The target was a CHRD domain-containing protein from the PVC group, possibly a single domain of it: MAFVNNRRRPAARQFLRAGLGFLALLVSGTVACAQSATSAPANKYVPQAHFVDVQRSFVPSGTAAVPGAGVRAFQDPEPEAGGTERFELRWYANPPGLPPGVVLLLETIQERSATIKNHVLRSDRKSEGHVRSVIEITPEQIRQAGRILKWRARIVWRGRLLATRTCPDWDG

The starting design was a 73-residue minibinder: QSEDDADLLNLDYPADNPEERNAVIADIGIFRIRQGSPDEDVAYRILRRLLRSGRVKNLEGYGLSPEILARLQ

The site lay mainly on target strands. Binder residues 10–13 ran alongside target Ile116–Arg122, while the binder's second helix covered target Val103, Leu105 and the hairpin from Arg154 to Leu161. All structures and binding effects described here were computed, not measured. Every edit was made to the binder, and its contacts are given as target residues.

Round 1 put lysine in place of Asp27, methionine in place of Ile30 and arginine in place of Lys57. Asp27 had touched target Val103 and Arg158 and hydrogen-bonded to the Gly159 backbone; Ile30 lay against Gly159, and Lys57 had no lasting contact. The variant was predicted to bind far worse, and no reliable complex emerged. A positive charge near Arg158 may have contributed.

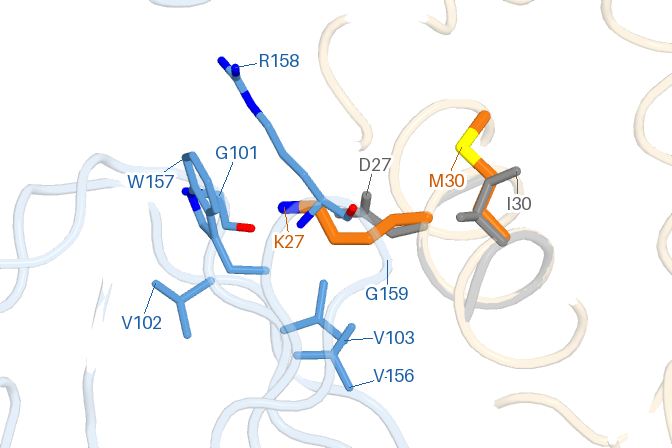
Lysine in place of Asp27 and methionine in place of Ile30, overlaid on the earlier pose near target Val103, Arg158 and Gly159, with old side chains gray, new ones orange and target residues blue. Here and below, any dashes link polar atoms that lie close in one sampled model; the text goes by what most predictions agree on, which may be fewer bonds.

Round 2 tried aspartate in place of Asn10, asparagine in place of Asp12 and glutamate in place of Gln35. Asn10 and Asp12 had paired with the target backbone, Asp12 also hydrogen-bonded to His119 and Gln141, and Gln35 grazed Arg154 and Leu161. The edits were predicted to be neutral. In a shifted pose, binder Asp10 and Glu35 formed salt bridges with Lys117 and Arg154, while Asn12 lost Gln141. Exposed salt bridges may gain little over contact with water.

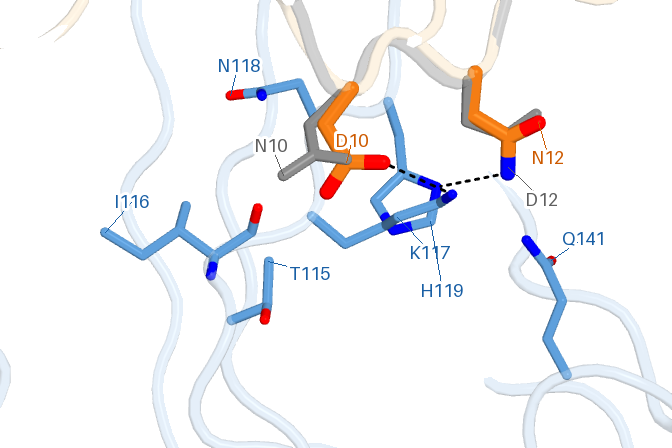
Asparagine in place of Asp12 and aspartate in place of Asn10, near target Lys117, His119 and Gln141.

Round 3 placed phenylalanine at both Asp12, beside target His119, and Asp27, beside Val103 and Arg158. Predicted affinity fell sharply, with no dependable binding mode. Either ring may have been too bulky.

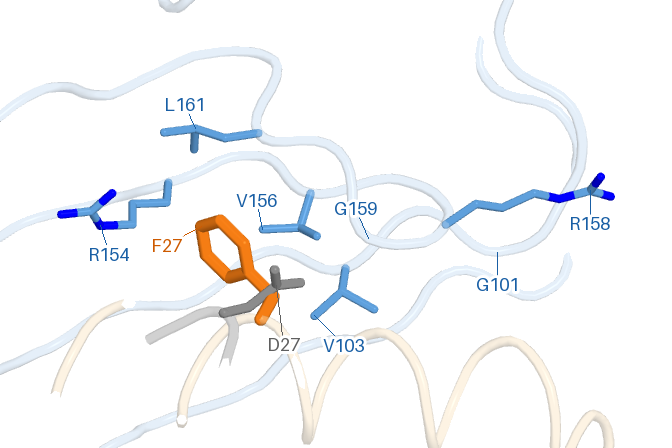
Phenylalanine in place of Asp27, near target Val103, Arg158 and Gly159.

Round 4 introduced phenylalanine in place of Arg21, which had no regular partner, and valine in place of Ile30, on target Gly159. Predicted affinity hardly moved. Binder Phe21 found no partner either, and Val30 still reached Gly159, suggesting that a smaller aliphatic group sufficed.

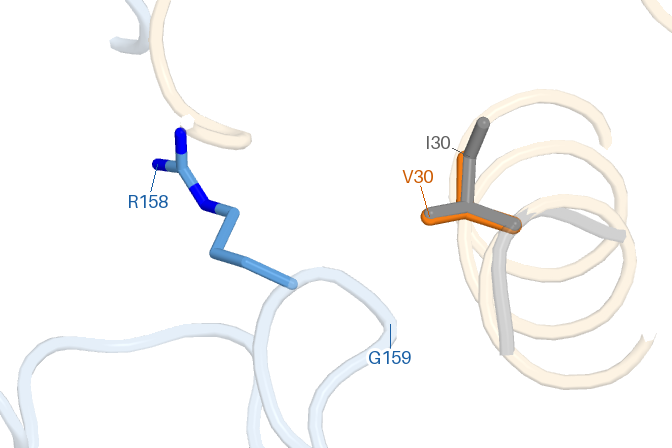
Valine in place of Ile30, near target Arg158 and Gly159.

Round 5 combined threonine in place of Asp16, isoleucine in place of Glu19 and tyrosine in place of Phe31. Only Phe31 had engaged the target, nestling among Leu105, Arg154, Val156, Gly159 and Leu161. The variant performed comparably in silico. Tyrosine kept these contacts and added a hydrogen bond to Arg154, so the ring probably mattered more than the hydroxyl.

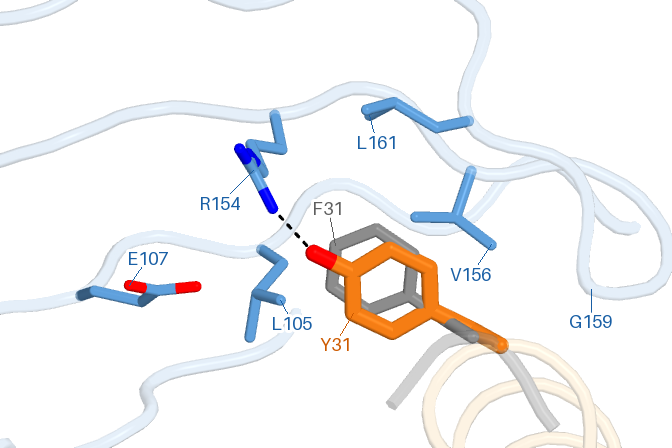
Tyrosine in place of Phe31, among target Leu105, Arg154, Val156 and Leu161.

Round 6 used aspartate in place of Asn10 and phenylalanine in place of both Leu11 and Tyr13. Asn10 and Leu11 had met target Asn118, and Tyr13 spanned Val120–Arg122. Predicted binding was essentially unchanged. The pose moved, binder Asp10 bridged to Lys117, Phe11 stayed on Asn118 and Phe13 retained only Val120. New packing by the second helix may have compensated.

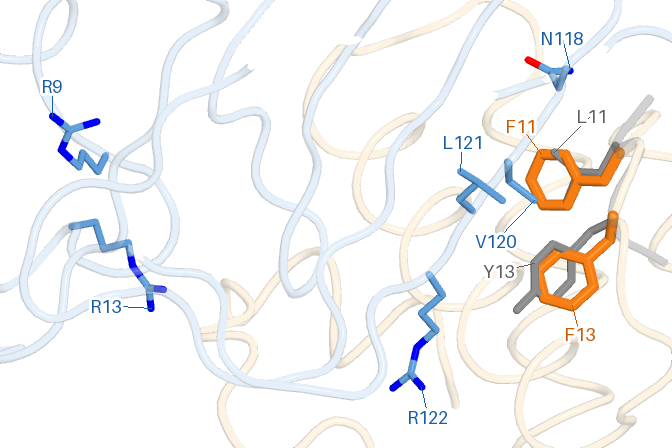
Phenylalanine in place of Tyr13 and Leu11, near target Asn118, Val120 and Arg122.

Round 7 put leucine in place of Glu19 and asparagine in place of Arg21, neither a steady target contact. The variant underperformed in silico. The new side chains also stayed clear, but the pose shifted, costing binder Asp12 its backbone bond to Val120 and Tyr13 its contact with Leu121 and Arg122. The contacts did not explain the shift.

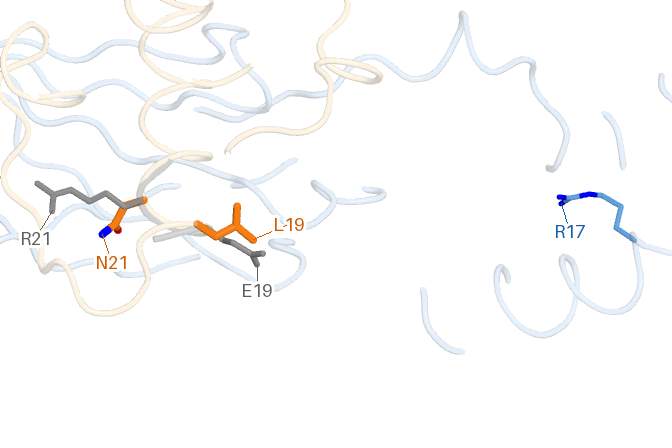
Leucine in place of Glu19 and asparagine in place of Arg21, with target Arg17.

Round 8 brought glutamine in place of Tyr13, serine in place of Ile30 and threonine in place of Gly61. These had respectively covered target Val120–Arg122, touched Gly159 and brushed Arg158. The edits were predicted to be strongly deleterious. Binder Gln13 lost the target, Ser30 moved to Arg122 and Thr61 to Asn118, while Phe31 left Leu105. Removing nonpolar surface may have unseated the binder.

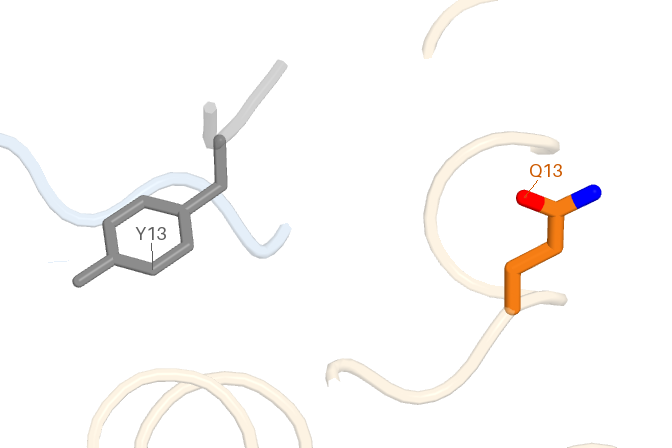
Glutamine in place of Tyr13, with no target residue near enough to draw.

Round 9 tested methionine in place of Glu20 and aspartate in place of Glu60, which had skimmed target Arg122 and Arg158 respectively. The predicted effect was neutral. Binder Met20 only grazed Arg122 and Asp124, and Asp60 had no persistent contact, as might be expected of peripheral positions.

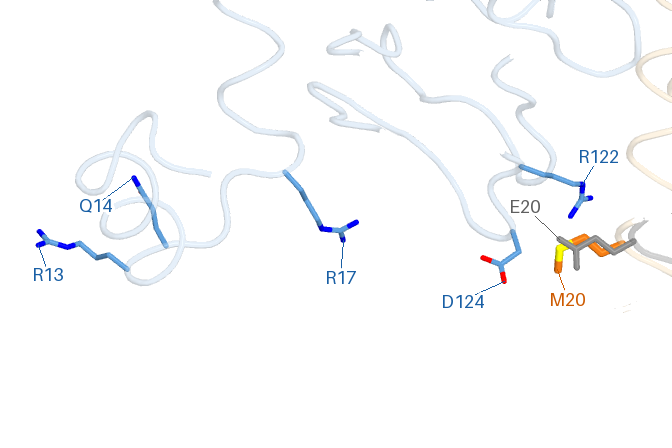
Methionine in place of Glu20, near target Arg122 and Asp124.

Round 10 paired isoleucine in place of Asp12 with aspartate in place of Gly61. Asp12 had hydrogen-bonded to target His119 and Gln141, and Gly61 lay just within reach of Arg158. The variant was predicted to bind better and became the running best. Binder Ile12 kept the backbone pairing with Asn118 and Val120 and rested against Lys117 and His119, while Asp61 leaned on Arg158. Branched isoleucine favors an extended backbone, and a side chain at 61 added contact; either could explain the gain.

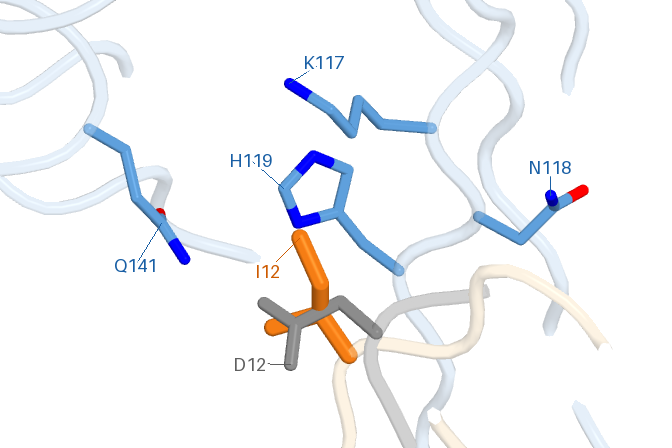
Isoleucine in place of Asp12, near target Lys117, His119 and Gln141.

Round 11 added arginine in place of Asn10 and glutamate in place of Tyr62 to this new design. Asn10 had bonded through its backbone to target Asn118, and Tyr62 touched Arg158 and bonded likewise to Arg160. Predicted affinity fell. Binder Arg10 reached Thr115 and Glu62 formed a salt bridge with Arg158, but Asp27 lost Val103, Arg158 and Gly159. The new bridge may have come at the expense of the helix's seating.

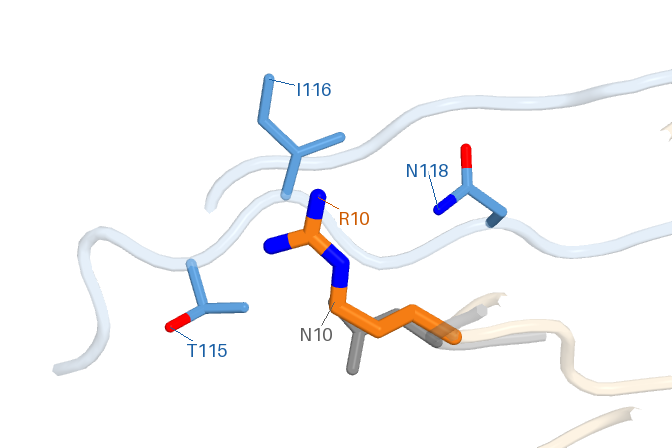
Arginine in place of Asn10, near target Thr115, Ile116 and Asn118.

Round 12 put lysine in place of Pro14, which grazed target Val120, and methionine in place of Arg32, which hydrogen-bonded to Asn118. The variant matched the running best in silico. Binder Lys14 made no lasting contact and Met32 only brushed Asn118, suggesting that the arginine's bond was dispensable.

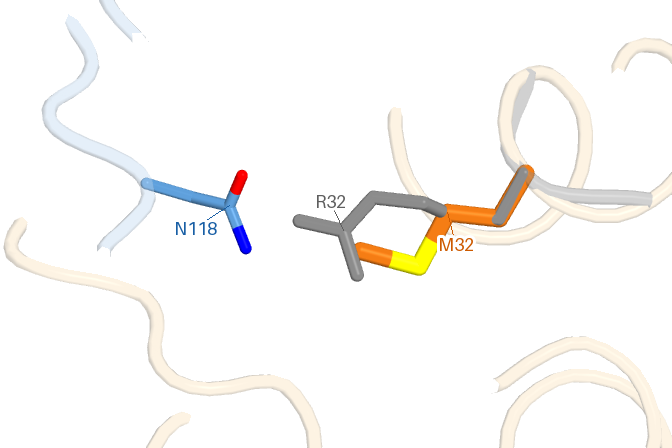
Methionine in place of Arg32, near target Asn118.

Round 13 again used methionine in place of Arg32, the partner of target Asn118, now with leucine in place of Ile30, on Gly159. These edits were predicted to be neutral. Binder Met32 again brushed Asn118 and Leu30 kept Gly159, a contact apparently indifferent to branching.

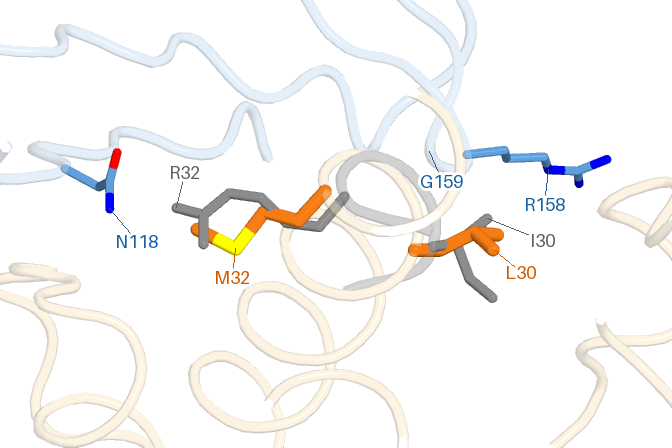
Leucine in place of Ile30 and methionine in place of Arg32, near target Asn118, Arg158 and Gly159.

Round 14 introduced lysine in place of Leu11, which lay against target Asn118, and arginine in place of Gln35, at the edge of Leu161. The pair was predicted to impair binding severely. Binder Arg35 sat near the like-charged Arg154, and the strand pairing slipped, with Lys11 and Tyr13 bonding to Asn118 instead of Ile12. Repulsion from this basic surface was a plausible cause.

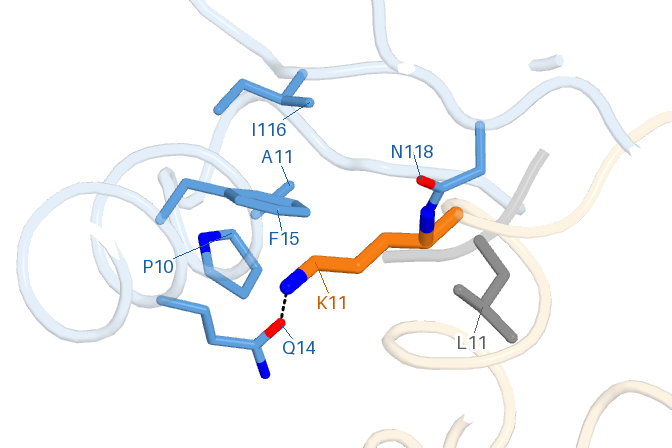
Lysine in place of Leu11, near target Phe15, Ile116 and Asn118.

Round 15 tried alanine in place of Gly29 and glutamate in place of both Asp39 and Pro66, all without stable target contacts. Predicted affinity held level. The new residues also remained outside the interface, which probably explained the result.

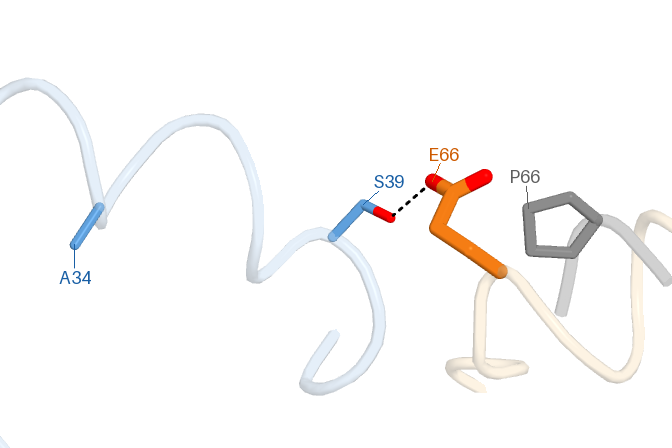
Glutamate in place of Pro66, with target Ala34 and Ser39.

Round 16 combined isoleucine in place of Leu11, methionine in place of Arg32 and tyrosine in place of Asp61. Leu11 and Arg32 had contacted target Asn118, and Asp61 had touched Arg158. The variant outperformed the running best in silico and replaced it. Binder Ile11 and Met32 touched the target only lightly, Tyr61 lay against Arg158, and Asp27 traded Arg158 for a salt bridge with Arg122. An aromatic ring suits arginine's flat, charged group. Since Met32 had appeared in neutral variants, Tyr61 or Ile11 seemed the likelier contributor, though neither was isolated.

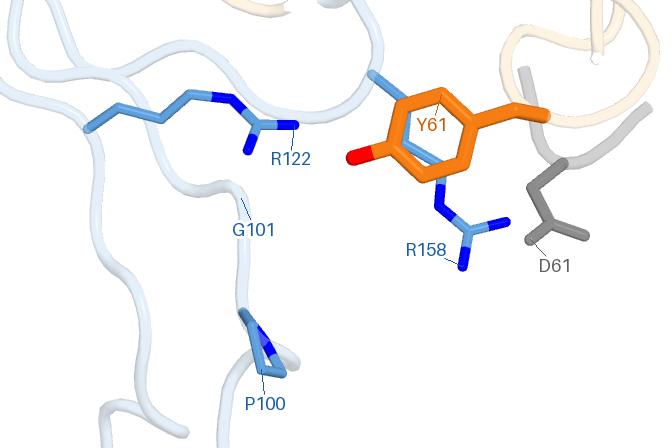
Tyrosine in place of Asp61, near target Pro100, Arg122 and Arg158.

The best design overall carried Ile11, Ile12, Met32 and Tyr61, had a confidently modelled interface and was predicted to bind better than the start: QSEDDADLLNIIYPADNPEERNAVIADIGIFMIRQGSPDEDVAYRILRRLLRSGRVKNLEYYGLSPEILARLQ

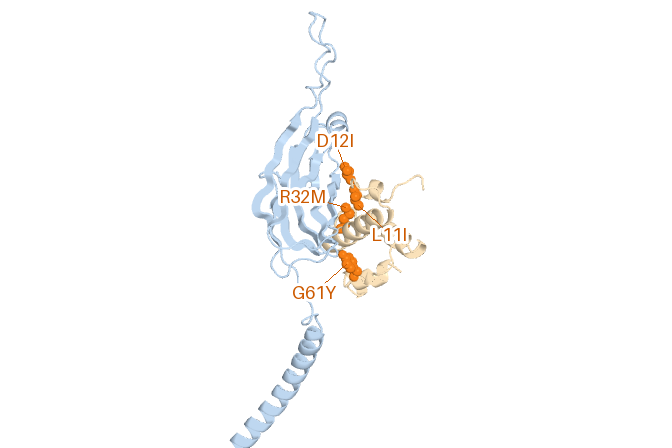
The final complex, with the target pale blue, the binder pale orange and side chains differing from the start as orange spheres.

Overall, the predictions favored a binder whose residues 10–12 paired with the backbone of target Asn118–Val120, with isoleucine at 12 covering Lys117 and His119 and a nonpolar residue at 11. They favored aromatic rings at binder position 13, over Val120, and at 31, against Leu105, Val156 and Leu161. Valine, leucine or isoleucine suited position 30 beside Gly159, and tyrosines at 61 and 62 suited Arg158. Binder Asp27, near Val103 and Arg122, appeared worth keeping. Extra salt bridges brought no reliable predicted gain. The changes to avoid, each seen only alongside other edits, were positive charge at 10, 11, 27 or 35, phenylalanine at 12 or 27, polar replacements such as glutamine at 13 or serine at 30, and glutamate at 62.